# Shaping a minibinder against a sigma 54 modulation protein

An asparagine stands out on one helix of the target, offering its side-chain amide as a hydrogen-bonding partner. Beside it runs a strip of alanine, valine and leucine, with charged residues farther along. The target is the sigma 54 modulation protein / S30EA ribosomal protein from Rhodobacterales, or possibly one domain of it, and the binder is a 90-residue minibinder. Every structure and outcome here is computed, and none comes from a binding measurement.

Target sequence: MQIQVNTDNFIHGDERVIEVAKAAVLNDLGHMDERLTRIEVHLKDQNAEKHGPDHILCTIEARPRGMDPMSAHHGAADIQAALKGSAKKLRTRLSSVFEKASAHR

Starting binder: PLSPAERKLLEAIRRARRMAEETGEERYRMQEEFLRRSLEAARRGDFDEALKYVLEYAKVADSDEDADDLFTVLFALLRERAERERRRNQ

Modelled complex:
């Protein structure tokens, strides 16, 4: 599968952010590699108006072979936590959808 | 003589070996192999290669229990690469 990482606004998309995002995706979704064509990761700092928690939003969209794309998102106080939460949610949804799709077809 | 990244890699290697012995599962043997290759690259100062093997390790790290080791090693390697690049630019 191909992993694309996009950052926006006040999150600098340097090598460290990209590698952390790849690690998080591979950790939760890497075992599905043959069933996924593309992963898009979007990182955004939604609310830096104060020291508020959960200002980092991660959205991960997966494109399974022969199926509609699906996504999950998670907000957290730092980039690693946002990535992990989103990837874990997406893993759960993909596992469920793959099981139902096998039963449907 | 061990750098912070080398220490973290060795700790993760020992845990993967222990899990392989306790469970017999192939994924833990793969974890150990990728981490060992990462350590060898880090010892040569080839942090790009070391990071590549950490990403291979990420694919076979099977649970949240190993997630702390994954990111601990990843951050240590990234920090050392950045520090090396700063010294080379002086």
């Amino acid at each position: 599968m191909q992993i694309q990482v996009n950052t926006d606004n006040f999150i600098h998309g340097d090598e460290r952010v990209i590698e952390v995002a790849k690690a998080a995706v591979l950790n939760d979704l890497g075992h599905m590699d043959e069933r996924l064509t593309r992963i898009e990761v979007h990182l955004k700092d939604q609310n830096a108006e104060k020291h508020g928690p959960d200002h980092i939003l991660c959205t991960i969209e997966a494109r399974p072979r022969g199926m509609d794309p699906m996504s999950a998102h998670h907000g957290a106080a730092d980039i690693q936590a946002a990535l992990k939460g989103s990837a874990k949610k997406l893993r759960t949804r993909l596992s469920s959808v793959f099981e139902k799709a096998s039963a449907h077809r | 003589p061990l750098s912070p990244a080398e220490r973290k890699l060795l700790e993760a290697i020992r845990r993967a070996r222990r899990m392989a012995e306790e469970t017999g599962e192939e994924r833990y043997r793969m974890q150990e192999e990728f981490l060992r290759r990462s350590l060898e690259a880090a010892r040569r100062g080839d942090f790009d290669e070391a990071l590549k093997y950490v990403l291979e390790y990420a694919k076979v790290a099977d649970s949240d229990e190993d997630a702390d080791d994954l990111f601990t090693v990843l951050f240590a390697l990234l920090r050392e690469r950045a520090e090396r690049e700063r010294r080379r630019n002086q």

That asparagine is the target's N27. At the start it forms hydrogen bonds with the binder's backbone at A58, in helix 3, and A61, in the following loop. The binder's L55 and K59 rest against the target's L26. Helix 4 of the binder lays L70, F71, L74, F75 and L78 along the target's surface, and its R81 forms a salt bridge with the target's E15. Each mutant below is made from the best design so far and compared with it, and mutations always refer to the binder.

1. What does A67T do in helix 4? It is predicted to be beneficial. The alanine only grazes the target's N27 and K84, whereas threonine forms a hydrogen bond with N27. A small hydroxyl-bearing side chain probably suits this spot because it can reach the amide while adding little bulk. A67T is carried forward.

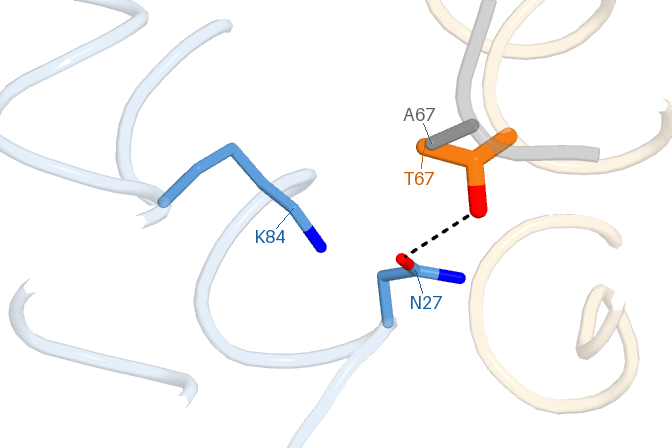
A67T beside the target's N27 and K84, with the old side chain in gray, the new one in orange and target residues in blue. Only one of the repeated predictions is pictured each time, with dashes for its possible hydrogen bonds; some don't hold up in repeat predictions, and the text doesn't count them.

2. How does L55V fare in helix 3? The mutation is predicted to be highly damaging. Leucine lies against the target's K22, A23 and L26, and with valine the binder cannot be placed reliably. Valine is also hydrophobic, but it is shorter and less suited to a helix, so it may fail to cover this patch.

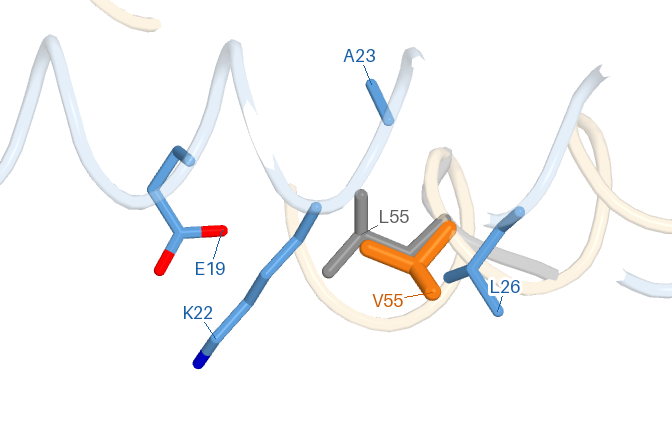
L55V laid onto the earlier design's pose, with the target's E19, K22, A23 and L26.

3. What about A58N, a turn farther along helix 3? This is predicted to be strongly deleterious. A58 bonds to the target's N27 through its backbone, and the mutant has no dependable binding arrangement. Asparagine has the same backbone atoms, so the likely trouble is a larger, polar side chain where the two proteins approach closely.

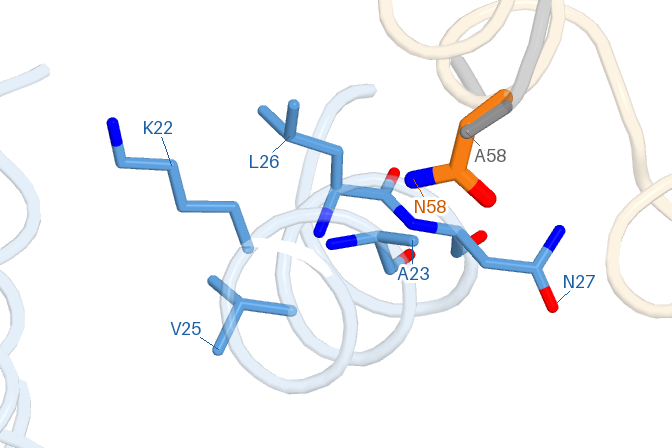
A58N superimposed on the earlier pose, with the target's K22, A23, V25, L26 and N27.

4. What happens when F75E puts an acid into helix 4? The change is predicted to be advantageous. Phenylalanine rests on the target's V20 and Q80, while glutamate only brushes R16 and V20, and the binder's F71 now reaches V20 as well. A negative charge may fit better near the target's arginine, with F71 covering the valine. F75E is kept.

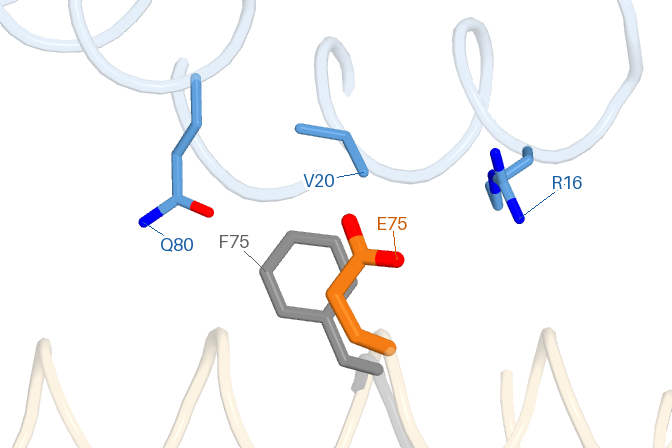
F75E with the target's R16, V20 and Q80.

5. What comes of changing both helices with A58S+F71A? The pair is predicted to be severely damaging. Beforehand, the binder's A58 bonds to the target's N27, and its F71 spans the target's V20, A23, A24, Q80 and K84. Afterward, no convincing complex emerges. Losing so well connected a ring is a plausible cause, but its effect cannot be separated from that of the serine.

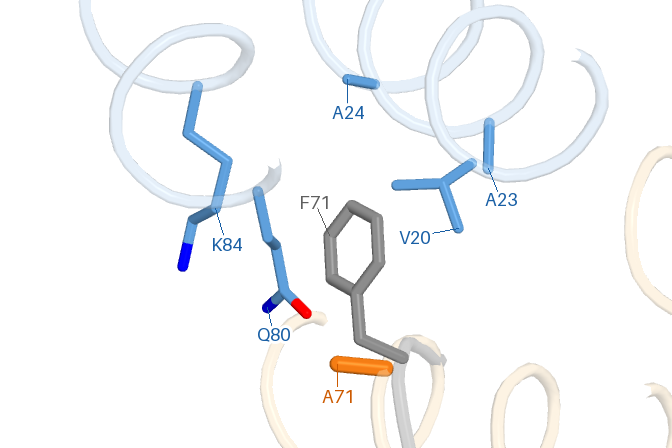
F71A laid onto the earlier pose, among the target's V20, A23, A24, Q80 and K84.

6. And if the serine comes with a different partner, in A58S+R81K? This too is predicted to be highly deleterious. The binder's position becomes uncertain, so neither the backbone bond to the target's N27 nor the salt bridge to its E15 can be traced. Lysine keeps the positive charge, which casts suspicion on the serine, although A58S is never tested alone and lysine's shorter reach could matter.

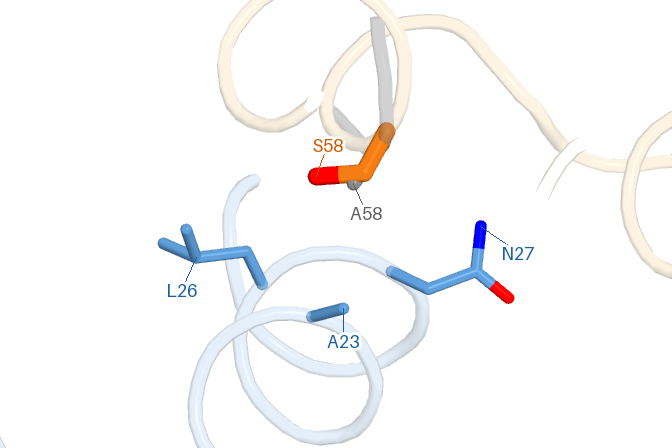
A58S overlaid on the earlier pose, near the target's A23, L26 and N27.

7. How does helix 4 respond to L70I+F71Q? The mutant is predicted to be very damaging to binding. The binder's L70 normally sits against the target's A23 and N27, next to the broad footprint of F71, and the altered binder finds no trustworthy placement. Isoleucine branches closer to the backbone and glutamine replaces a ring with a polar amide, so either could spoil the nonpolar fit.

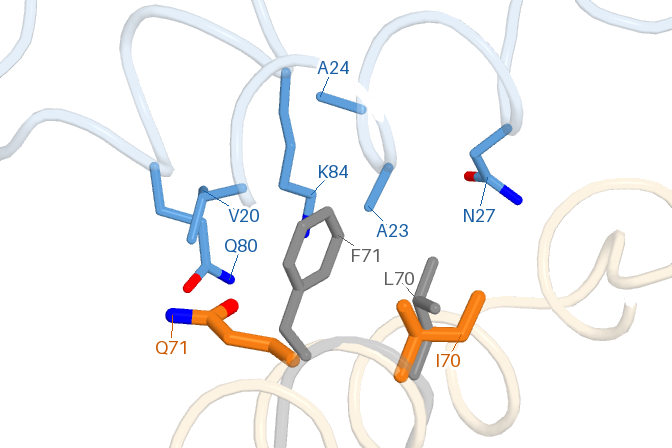
L70I+F71Q laid onto the earlier pose, with the target's V20, A23, A24, N27, Q80 and K84.

8. What is the effect of L70Y+L78D? It is predicted to be strongly deleterious. The binder's L70 meets the target's A23 and N27, and its L78 lies along R16 and E19, but the mutant yields no reliable complex. Tyrosine may be too large for the first site, while aspartate removes nonpolar surface and brings a like charge near the target's E19. Either or both could be responsible.

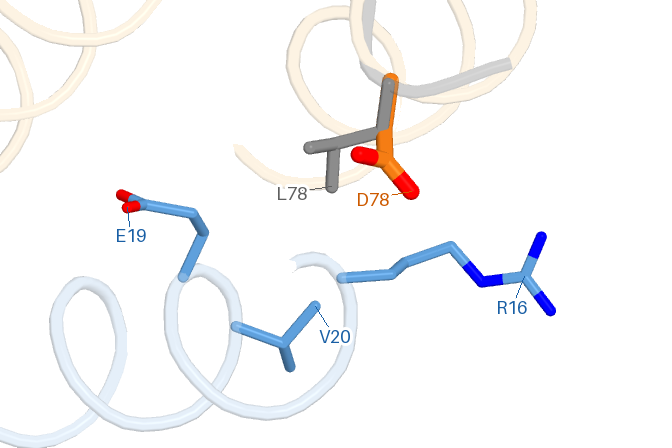
L78D superimposed on the earlier pose, with the target's R16, E19 and V20.

9. What does an aromatic ring do there, in L78Y? This mutation is predicted to be highly damaging. Leucine contacts the target's R16 and E19, whereas tyrosine contacts E15 and R16. Leucine may fit the carbon stems of those charged side chains better, though this modest shift does not readily explain so large a loss.

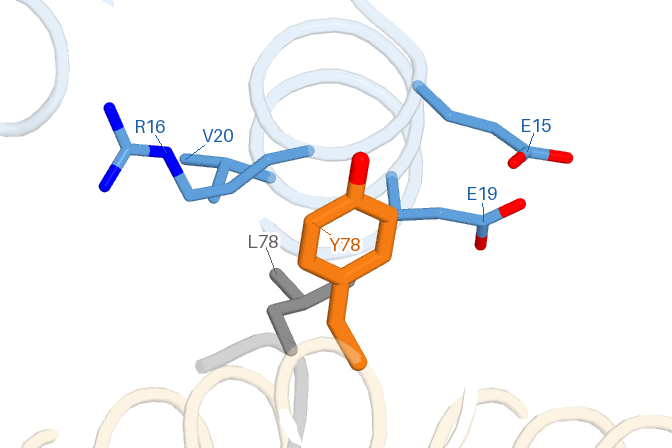
L78Y with the target's E15, R16, E19 and V20.

10. Where does D68E+R79A lead? This pair in helix 4 is predicted to be beneficial. Neither position keeps up a contact with the target before or after, so the contacts offer no explanation. Glutamate and alanine both favor helices and might steady this one, but neither can be credited individually. Both join the best design so far.

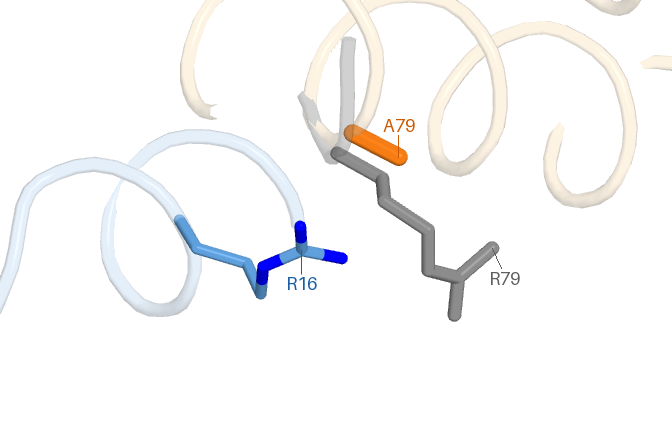
R79A shown with the target's R16.

11. What does L70Y do on its own? It is predicted to be severely deleterious. Leucine nestles against the target's A23 and N27, but with tyrosine the binder adopts a different pose, in which the ring meets the target's K44. The original site probably lacks room for so large a side chain.

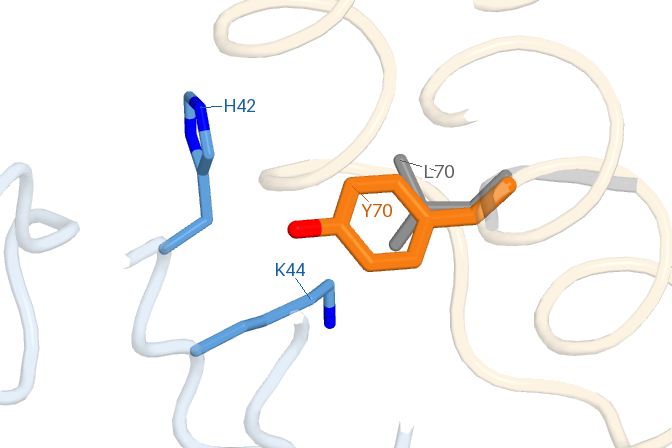
L70Y with the old binder laid onto the new pose, showing the target's H42 and K44.

12. And a smaller residue at the same place, L70V? This is predicted to be damaging, though less so than tyrosine. Valine makes only glancing contact with the target's A23 and no longer reaches N27. Taken together, the two single mutants suggest a space that leucine fills, valine leaves partly empty and tyrosine overflows.

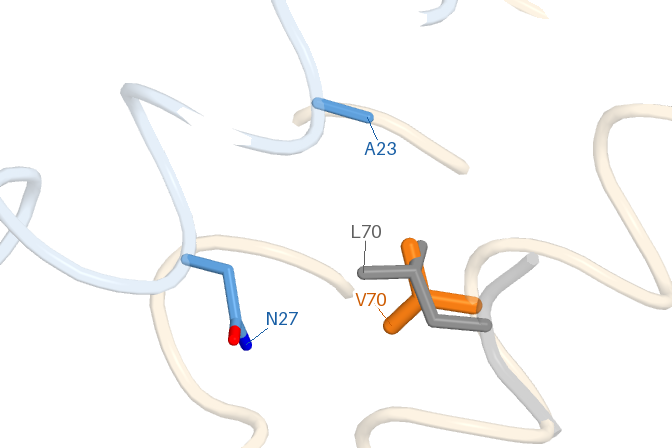
L70V next to the target's A23 and N27.

13. How does helix 3 take L55F? The mutation is predicted to be neutral. Phenylalanine retains leucine's contacts with the target's K22, A23 and L26 and adds E19, which also gains a salt bridge from the binder's R81. There seems to be room for a larger hydrophobic group, but the added contacts bring no clear advantage, and leucine stays.

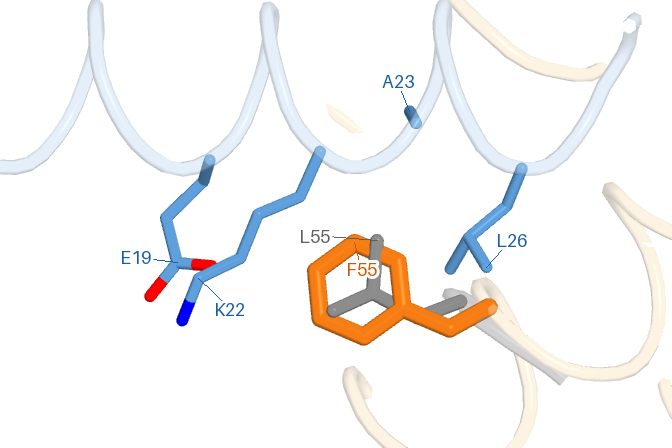
L55F with the target's E19, K22, A23 and L26.

14. What follows from L74N in helix 4? It is predicted to be deleterious. Leucine presses against the target's E19 and V20, while asparagine only skims them. A shorter, polar side chain is probably a poor cover for valine, which offers its amide no side-chain hydrogen bond in return for displaced water.

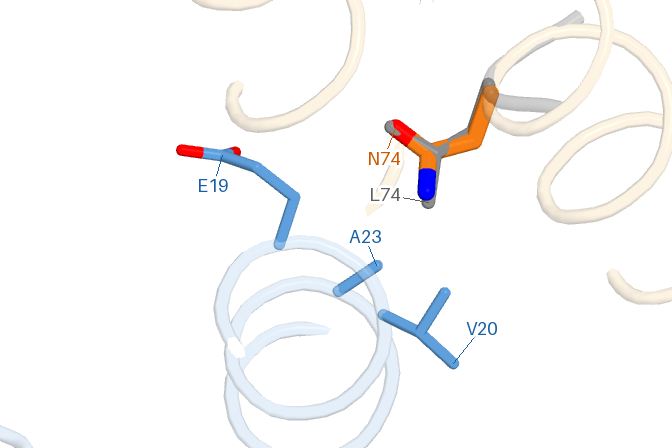
L74N with the target's E19, V20 and A23.

15. What if E75F restores the original phenylalanine? The reversal is predicted to be damaging. In the best design so far, E75 now forms a salt bridge with the target's R16, and phenylalanine trades it for the old contacts with V20 and Q80. This agrees with mutant 4 and suggests that a complementary charge is worth more here than extra hydrophobic surface.

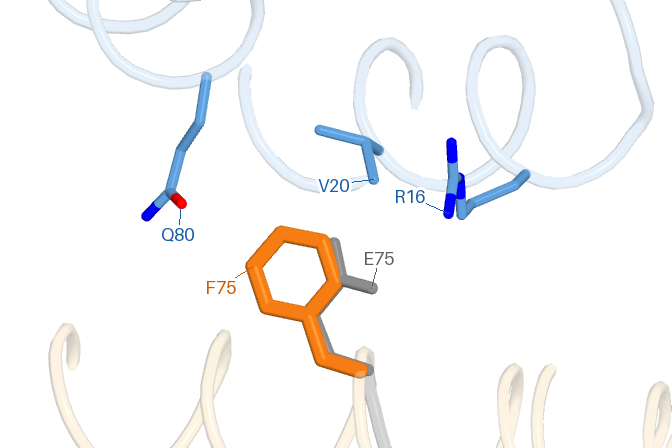
E75F with the target's R16, V20 and Q80.

16. What does P1S+L51I bring, at the N-terminus and in helix 3? The combination is predicted to be advantageous. Position 1 has no lasting contact with the target in either form. L51 has none either, but isoleucine settles against the target's E19. That new contact is a plausible source of the gain, although the mutations are not tested separately. Both are carried forward.

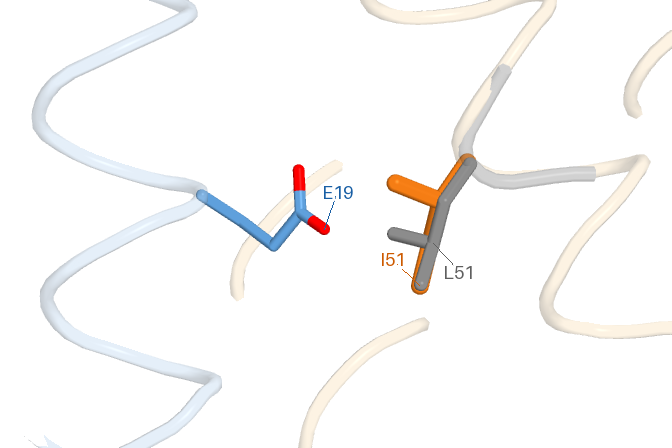
L51I beside the target's E19.

17. How does a positive charge fare in L55R? It is predicted to be deleterious. Arginine forms a salt bridge with the target's E19 and still lies against K22 and L26, but it loses leucine's contact with A23. Covering that small nonpolar residue, as both leucine and phenylalanine do, appears to matter more than the added ion pair.

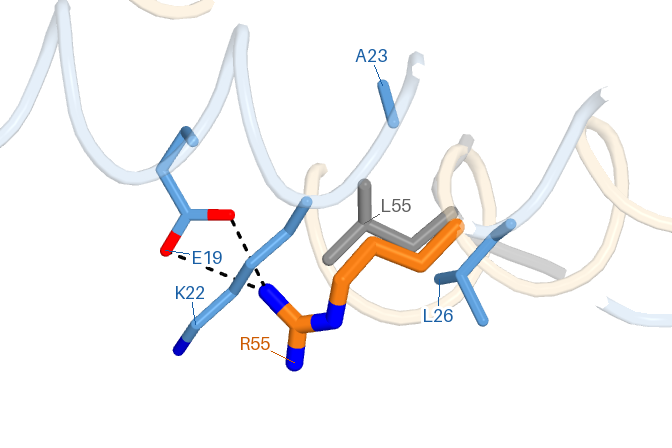
L55R with the target's E19, K22, A23 and L26.

18. What about A61S, in the loop between helices 3 and 4? It is predicted to be tolerated, with no clear gain or loss. The backbone hydrogen bond to the target's N27 persists. The binder's S63 now touches N27 and forms hydrogen bonds with the target's D28 and R91, while the binder's L74 loses contact with E19. These changes may offset one another, and alanine is retained.

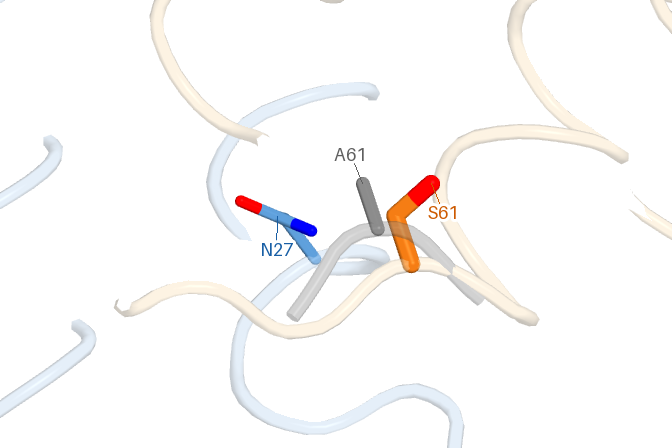
A61S beside the target's N27.

19. What is the result of K59F in helix 3? The mutation is predicted to be damaging. Lysine leans on the target's L26, and phenylalanine touches both L26 and G30, so the contacts alone do not explain the loss. Lysine may suit the position because its carbon chain can meet the leucine while its charged tip stays in water.

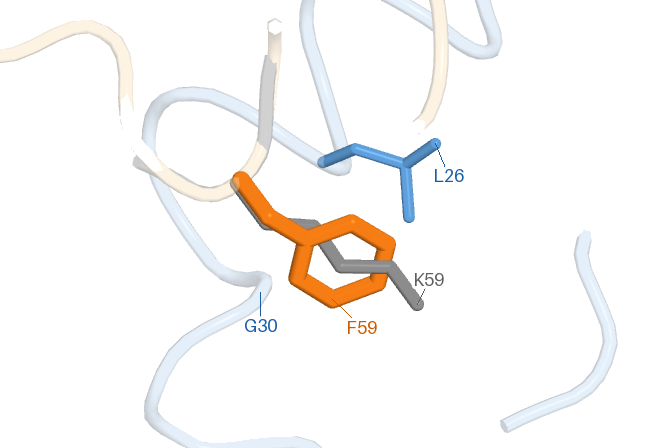
K59F with the target's L26 and G30.

The best design overall is mutant 16, which carries P1S+L51I+A67T+D68E+F75E+R79A. It is predicted to be a large improvement on the starting binder, and its interface is modelled with confidence.

Final binder: SLSPAERKLLEAIRRARRMAEETGEERYRMQEEFLRRSLEAARRGDFDEAIKYVLEYAKVADSDEDTEDLFTVLEALLAERAERERRRNQ

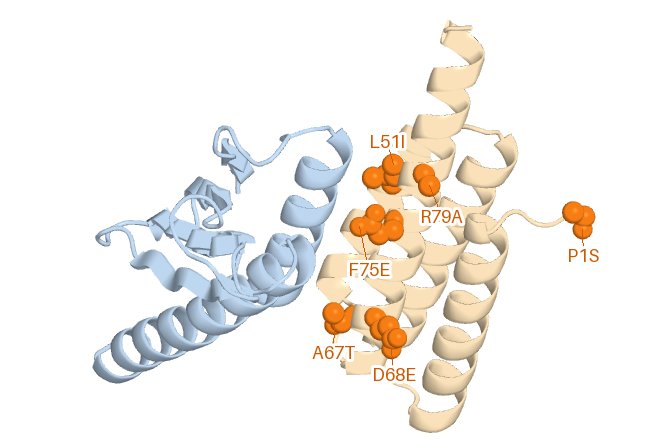
The whole final complex, with the target in pale blue, the binder in pale orange and the side chains that differ from the start as orange spheres.

So what does this target want from a binder? Around the target's N27, the predictions favor a close approach with hydrogen bonds, supplied by the binder's T67 and its backbone at A58 and A61. Alanine is the safest choice at binder position 58, while position 61 also accepts serine.

Over the target's V20, A23, A24 and L26, they favor hydrophobic side chains of a fitting size: leucine or phenylalanine at binder position 55, and leucine at 70 and 74. The binder's F71 spreads broadly across this surface, although it is only ever changed alongside another residue. At the charged end of the site, the favored design pairs its E75 with the target's R16 and its R81 with the target's E15, while its L78 and I51 lie against the target's E19.

The predictions argue against valine at binder positions 55 or 70, tyrosine at 70 or 78, asparagine at 58 or 74, arginine at 55, and phenylalanine at 59 or 75. Extra contacts do not by themselves improve predicted binding, which appears to depend more on matching each side chain's size and polarity to the patch it faces.